# Side-chain swaps in a minibinder against an Acinetobacter baumannii polymer-forming cytoskeletal protein

The target is a polymer-forming cytoskeletal protein from Acinetobacter baumannii.

Target sequence: MIQRFLKLFNRKPSEIKINGKSYHGSNVVIQDDGIFIDGGCVQGLSPKIEVVINGDCDSVDTTSGNVRIEGNVGDISTVSGNVTCGDVTGDIETVTGDVRARVIKGDIETLSGDVTTR

Starting binder: MRRRLSQELVEKIKPFFNFIVRIIREGSEEDEDEIEDRFYDRFYDFMESISDDLDPDERRFIARVLGRMFMRWIRRMLRQRRRRN

Co-folded model of the target and the binder:
């Protein structure tokens, strides 16, 4: 278990594209007043938010922006944004957003969002 | 039984979700108990503000989900604090 955490935390920051603009980091937060990577604000409000993470990431928290993760992810929280990813090594919480993942190793809490695996 | 939430309710949940993330992020050097106090003060007001839209079972479920999200995030903050020497 600790080795899996170390692999996730020790990975190089992945490229994160937000509406086509490139950033790097491991933790993405999409709020009503901005988009934050590793705690730093990188964008303000946008009419449409599409986030693509080219690689693994540690966590994704989104209110309404959609996120695609090409690799694996630690924790996912979403209110209404949809998340597509590889393996989820941590927990998923969603209110209405859908999460599509390959393998989910942690806990799943959903109010009305769909969480599906392949 | 899964229920579809109204868009109006979702729009009320979003600001509270943002508040939780913000107090965790901005309070990274504060005592955990103080962060919890701010969460519960705002959480109580928020749940009261949406109670007219919910039956008792829905209210309990939403409260449980939001509380678990908060606890997970505070634990993540504590792990990150430990990594910073």
């Amino acid at each position: 278990m600790i080795q899996r955490f170390l692999k996730l935390f020790n990975r190089k920051p992945s490229e994160i594209k937000i509406n086509g603009k490139s950033y790097h980091g491991s933790n993405v937060v999409i709020q009503d007043d901005g988009i934050f990577i590793d705690g730093g604000c990188v964008q303000g409000l946008s009419p449409k938010i599409e986030v693509v993470i080219n690689g693994d990431c540690d966590s994704v928290d989104t209110t309404s922006g959609n996120v695609r993760i090409e690799g694996n992810v630690g924790d996912i929280s979403t209110v209404s944004g949809n998340v597509t990813c590889g393996d989820v090594t941590g927990d998923i919480e969603t209110v209405t957003g859908d999460v599509r993942a390959r393998v989910i190793k942690g806990d799943i809490e959903t109010l009305s969002g769909d969480v599906t695996t392949r | 039984m899964r229920r579809r939430l109204s868009q109006e309710l979702v729009e009320k949940i979003k600001p509270f979700f943002n508040f939780i993330v913000r107090i965790i992020r901005e309070g990274s050097e504060e005592d955990e108990d103080e962060i919890e106090d701010r969460f519960y003060d705002r959480f109580y007001d928020f749940m009261e503000s949406i109670s007219d839209d919910l039956d008792p079972d829905e209210r309990r479920f939403i409260a449980r989900v939001l509380g678990r999200m908060f606890m997970r995030w505070i634990r993540r903050m504590l792990r990150q604090r430990r990594r910073r020497n």

Every structure and effect described here comes from computational prediction, not from measurement.

## Step 1: Q80M

Q80M leaves predicted binding about the same. The binder's Gln80, in helix 3, only grazes target Asn27, and methionine finds no stable partner, so the position appears peripheral. The starting design remains the parent sequence.

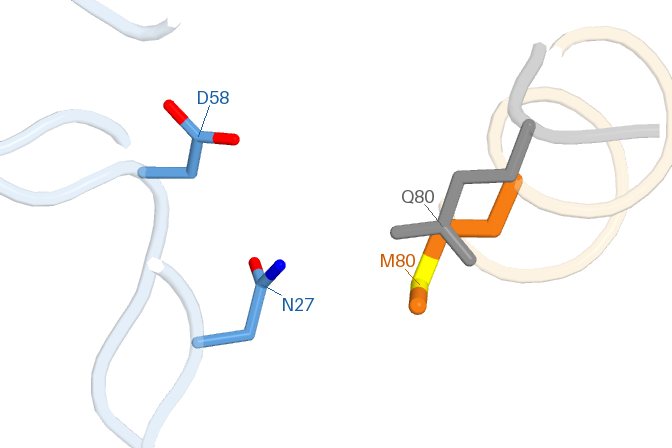
Q80M near target Asn27 and Asp58, with the old side chain gray, the new one orange and target residues blue. The close-ups each come from a single predicted structure, whose polar contacts are dashed; the text counts only contacts that most of the models share.

## Step 2: R72K+R76E

R72K+R76E is predicted to diminish binding. In helix 3 of the parent sequence, Arg72 forms salt bridges with target Asp75 and Glu93, while Arg76 pairs with target Asp61 and hydrogen-bonds to Ser59. The variant cannot be placed reliably on the target. Glutamate facing an acidic surface is a plausible cause, though the lysine may contribute. Neither swap is kept.

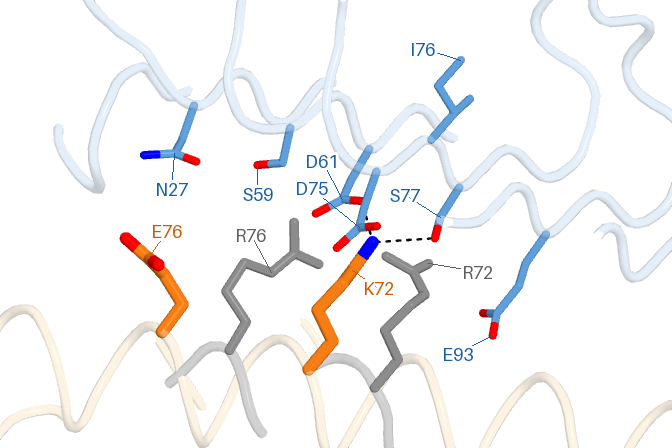
R72K+R76E with target Ser59, Asp61, Asp75, Ser77 and Glu93.

## Step 3: L5V+V21F

L5V+V21F gives a better predicted binder. Leu5, in the binder's N-terminal loop, has no lasting contact, whereas valine rests against target Thr96, Leu111 and Ser112. In helix 1, Phe21 retains the valine's contacts with target Val29 and Gln31 and also reaches Phe36. Both swaps add nonpolar packing, so either could account for the gain. The variant becomes the parent sequence.

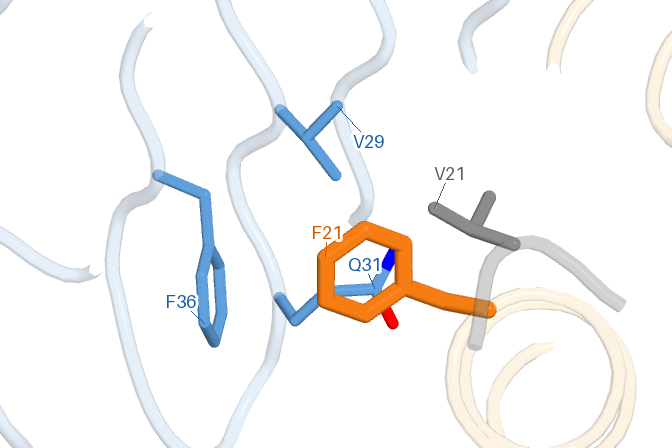
V21F with target Val29, Gln31 and Phe36.

## Step 4: F17E+R72M

Predicted binding is sharply diminished by F17E+R72M. The binder's Phe17, in helix 1, lies across target Gln31, Asp61, Thr62 and Thr63, and its Arg72 pairs with target Glu93 and Asp107. No credible bound arrangement emerges for the variant. Replacing a ring with a carboxylate near Asp61 and removing a positive charge could both be costly. The pair is discarded.

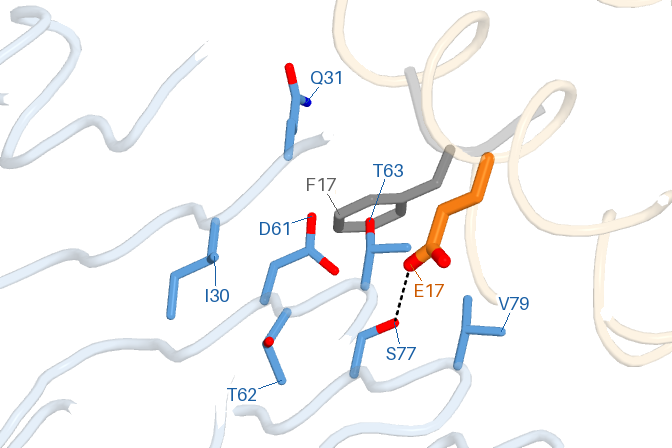
F17E with target Gln31, Asp61, Thr62 and Thr63.

## Step 5: L9D+I62L

With L9D+I62L, predicted binding is essentially unchanged. Binder position 9, in helix 1, stays clear of the target as either residue. In helix 3, Leu62 sits more firmly on target Leu111 than isoleucine does, but the binder's Val65 loses that same partner, which may offset any benefit. The parent sequence stands.

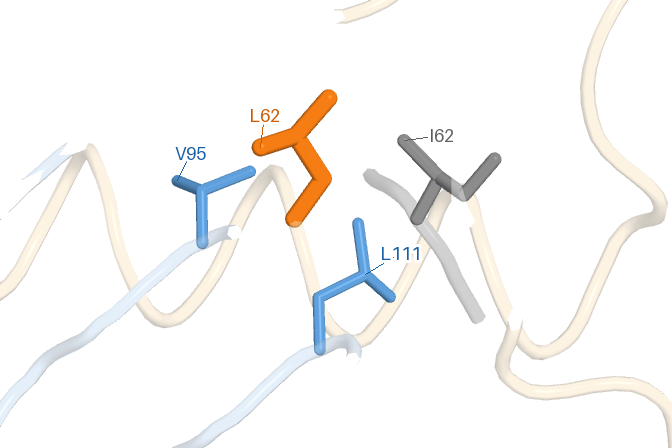
I62L with target Val95 and Leu111.

## Step 6: R72H+W73G

R72H+W73G is predicted to boost binding. The binder's His72 trades the arginine's salt bridges for hydrogen bonds to target Asp91 and Glu93, and lies against Asp75. Glycine at position 73 gives up the tryptophan's packing and hydrogen bond with target Ser77. Meanwhile, the binder's Phe17 reaches target Ser77 and its Phe21 reaches Asp61. Removing the bulky indole may let helix 1 settle onto the strands, although the swaps are not tested separately. Both enter the parent sequence.

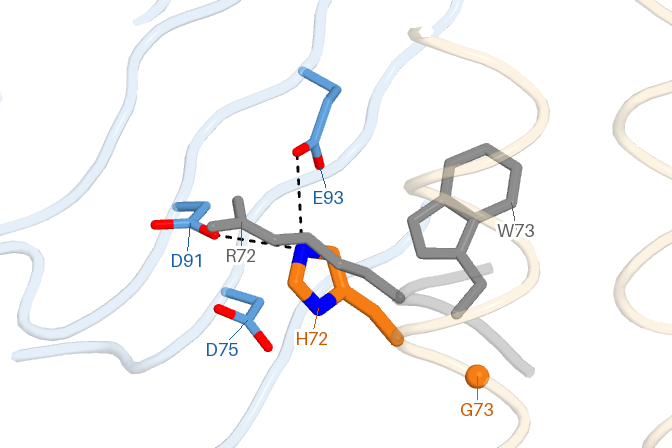
R72H+W73G with target Asp75, Asp91 and Glu93, the old binder overlaid on the new pose.

## Step 7: V10K+R76H

The V10K+R76H variant is a much poorer predicted binder. Val10, in binder helix 1, only skims target Val79, Ser80 and Thr96, and lysine settles against Thr96. The binder's His76 hydrogen-bonds to target Asp75 but lacks the arginine's salt bridges to Asp61 and Asp75 and its hydrogen bond to Ser59. The shorter, mostly neutral side chain probably suits this acidic patch less well, though Lys10 may share the blame. Both swaps are dropped.

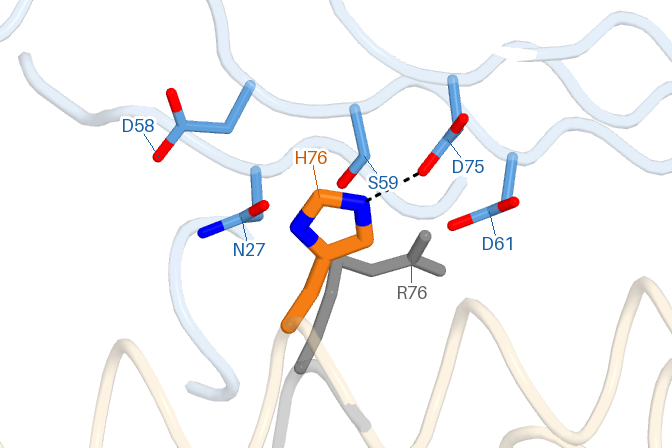
R76H with target Asp58, Ser59, Asp61 and Asp75.

## Step 8: F21L+R68F

F21L+R68F has little net effect on predicted binding. The binder's Leu21 preserves packing on target Val29 and Asp61 and adds Gln31. In helix 3, Phe68 replaces the arginine's salt bridges to target Asp91, Glu93 and Asp107 with packing against Glu93 and Glu109. Those charge pairs may be dispensable, or new contacts such as those of binder Asn18 may compensate. The parent sequence is retained.

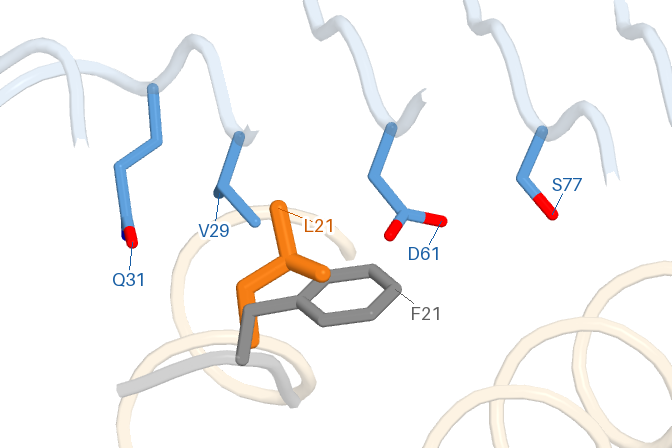
F21L with target Val29, Gln31, Asp61 and Ser77.

## Step 9: F17S+R76Y

F17S+R76Y is predicted to diminish binding greatly. The binder's Phe17 spans target Asp61, Thr62, Thr63, Ser77 and Val79, while serine merely brushes Gln31 and Thr63. Binder Tyr76 leaves the arginine's acidic partners for target Asn27, Val29, Asp38 and Gly39, and the binder shifts position. Losing the broad ring, the charge or both probably unseats it. Neither swap is carried forward.

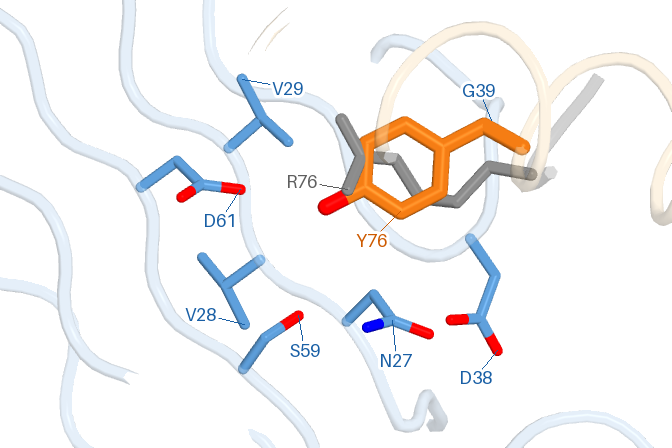
F17S+R76Y viewed at R76Y, with target Asn27, Val29, Asp38 and Gly39 and the old binder overlaid on the new pose.

## Step 10: F61K

F61K alone yields a better predicted binder. Phe61, in binder helix 3, lies against target Glu109, Thr110 and Leu111. Lysine keeps the Leu111 contact and hydrogen-bonds to the Thr110 backbone, while binder Arg64 and Val65 now pack against target Glu109. Lysine likely suits this site because its aliphatic stem can cover the leucine while its charged tip meets polar, acidic surroundings. The swap joins the parent sequence.

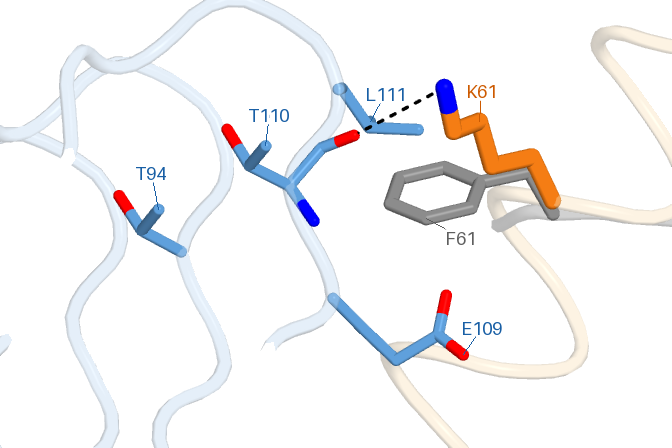
F61K with target Glu109, Thr110 and Leu111.

## Step 11: R64F+M69H

R64F+M69H, both in helix 3, makes a poorer predicted binder. The binder's Phe64 still touches target Glu109 but cannot form the arginine's salt bridge. His69 exchanges the methionine's packing on target Ser77 and Glu93 for hydrogen bonds to Asp61 and Ser77. Binder Phe17 also loses target Asp61, Thr62 and Thr63, suggesting that the new polar contacts come at the expense of helix 1 packing. The pair is set aside.

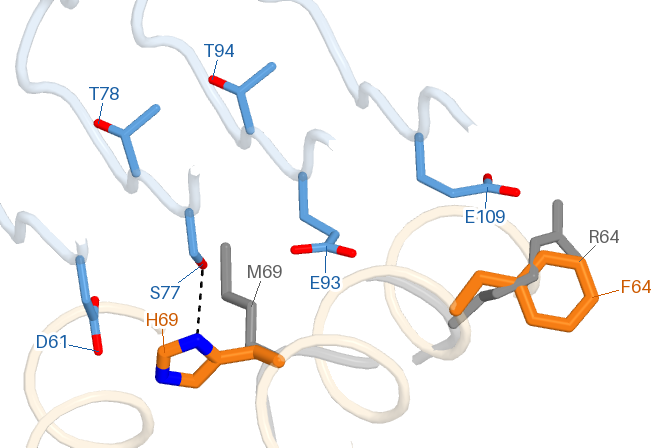
R64F+M69H with target Asp61, Ser77, Glu93 and Glu109.

## Step 12: R2K+Q80M

Predicted binding holds roughly level with R2K+Q80M. Arg2, in the binder's N-terminal loop, forms a salt bridge with target Asp114 that lysine does not maintain. Binder Met80 rests on target Asp38, where glutamine only grazes Asn27. Both contacts appear to matter little, and the parent sequence stays as it is.

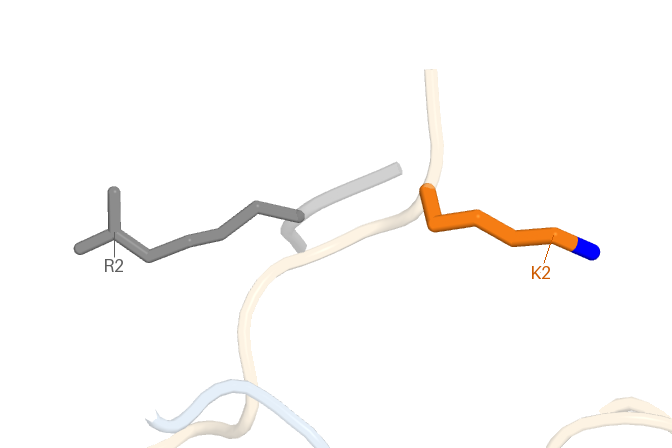
R2K with the old binder overlaid on the new pose and no target residue near enough to draw.

## Step 13: R2E+R25A

R2E+R25A is predicted to diminish binding. The binder's Glu2 loses the salt bridge to target Asp114 and only skims Leu111. In helix 1, Ala25 gives up the arginine's hydrogen bond to target Gln31 and its packing on Phe36. Because step 12 tolerates losing the Asp114 pairing, Ala25 is the likelier cause, though repulsion of Glu2 is also possible. Both swaps are rejected.

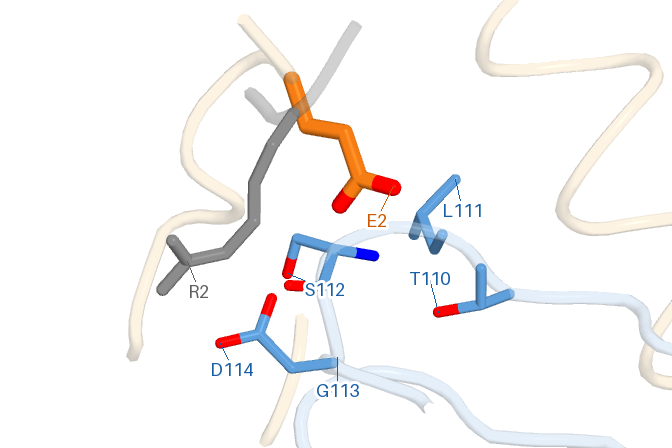
R2E with target Leu111, Ser112 and Asp114.

## Step 14: R3N+F21L

R3N+F21L is about as good a predicted binder as the parent sequence. The binder's loop residue Arg3 makes only glancing contact with target Leu111 and Ser112, and asparagine makes none that persists. Binder Leu21 again covers target Val29, Gln31 and Asp61, suggesting that this site does not require an aromatic ring. Neither swap is adopted.

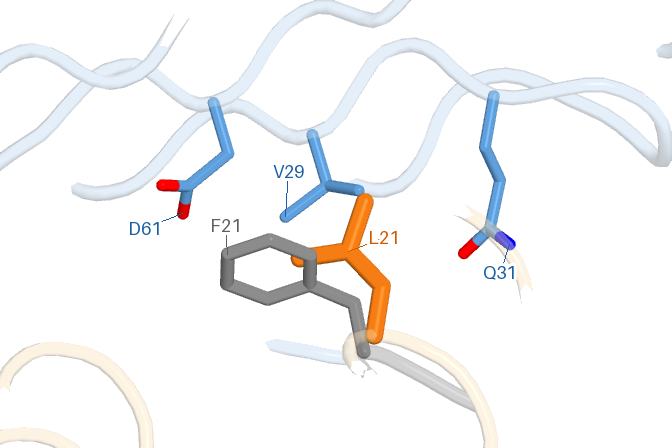
F21L with target Val29, Gln31 and Asp61.

## Step 15: R4L+N18V

Predicted binding is diminished by R4L+N18V. Binder loop position 4 just brushes target Ser112 as either residue. Asn18, in binder helix 1, hydrogen-bonds to target Asp32 and Thr63 and makes a backbone hydrogen bond with Gln31, whereas valine only packs on Gln31. Binder Arg25 also loses its bond to that glutamine. The loss of this polar network is the probable cause, and the parent sequence is unchanged.

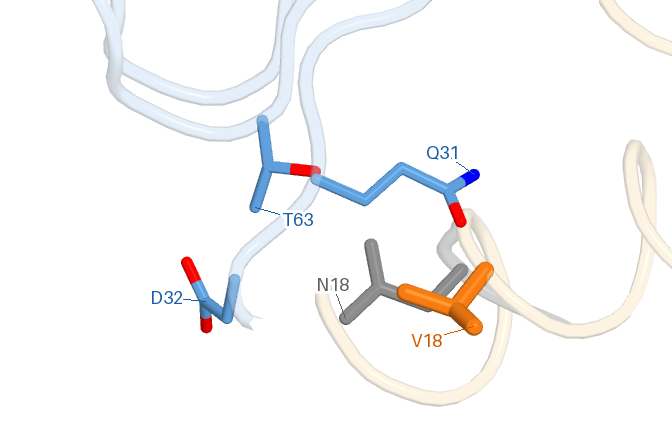
N18V with target Gln31, Asp32 and Thr63.

## Step 16: N18T+R25E

N18T+R25E produces a poorer predicted binder. The binder's Thr18 hydrogen-bonds to target Gln31 but misses Asp32 and Thr63, perhaps because its hydroxyl cannot substitute for the longer amide. Binder Glu25 loses the arginine's contacts with target Gln31 and Phe36 and only grazes Gly39. Either loss could explain the result, and neither swap is kept.

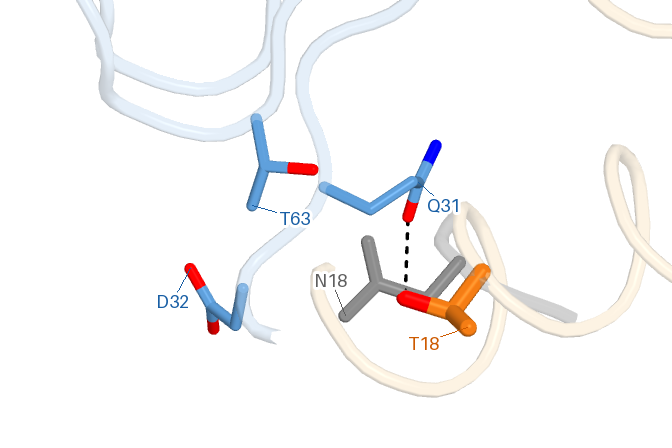
N18T with target Gln31, Asp32 and Thr63.

## Resulting design

The best design is the parent sequence from step 10, carrying L5V+V21F+F61K+R72H+W73G. It is a much better predicted binder than the starting design, and its interface is modelled with confidence.

Final binder: MRRRVSQELVEKIKPFFNFIFRIIREGSEEDEDEIEDRFYDRFYDFMESISDDLDPDERRKIARVLGRMFMHGIRRMLRQRRRRN

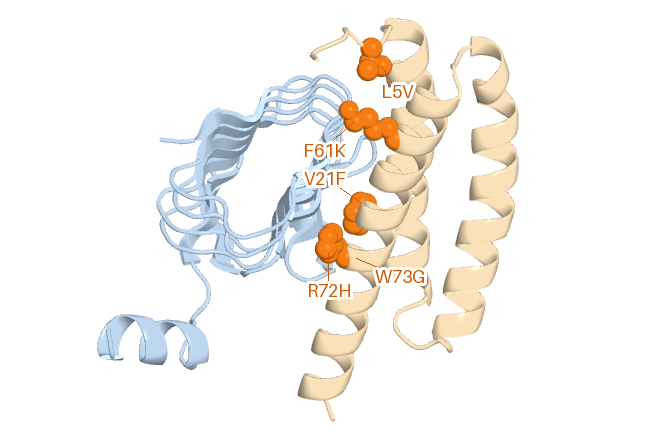
The final complex, with the target pale blue, the binder pale orange and side chains that differ from the start as orange spheres.

## What the predictions favor

The predictions favor nonpolar packing across the target's strands, combined with positive charges and hydrogen-bond donors facing its acidic residues. Only F61K is an isolated gain, so the other preferences are inferred mostly from paired swaps.

In binder helix 1, the favored residues are a broad ring at position 17 over target Thr62, Thr63 and Val79, and phenylalanine or leucine at 21 against Val29. Asn18 links target Gln31, Asp32 and Thr63, and Arg25 reaches Gln31 and Phe36. In the binder's N-terminal loop, Val5 adds packing on target Thr96 and Leu111.

In binder helix 3, the predictions favor Lys61 at target Thr110 and Leu111, Arg64 at Glu109, and Met69 over Ser77 and Glu93. They also favor His72 at target Asp91 and Glu93, together with glycine at binder position 73, and Arg76 at target Ser59 and Asp61.

The changes to avoid are small or acidic residues at binder positions 17 and 25, valine or threonine at 18, and glutamate, histidine or tyrosine at 76. Binder positions 3, 9, 68 and 80 appear tolerant of the swaps tried.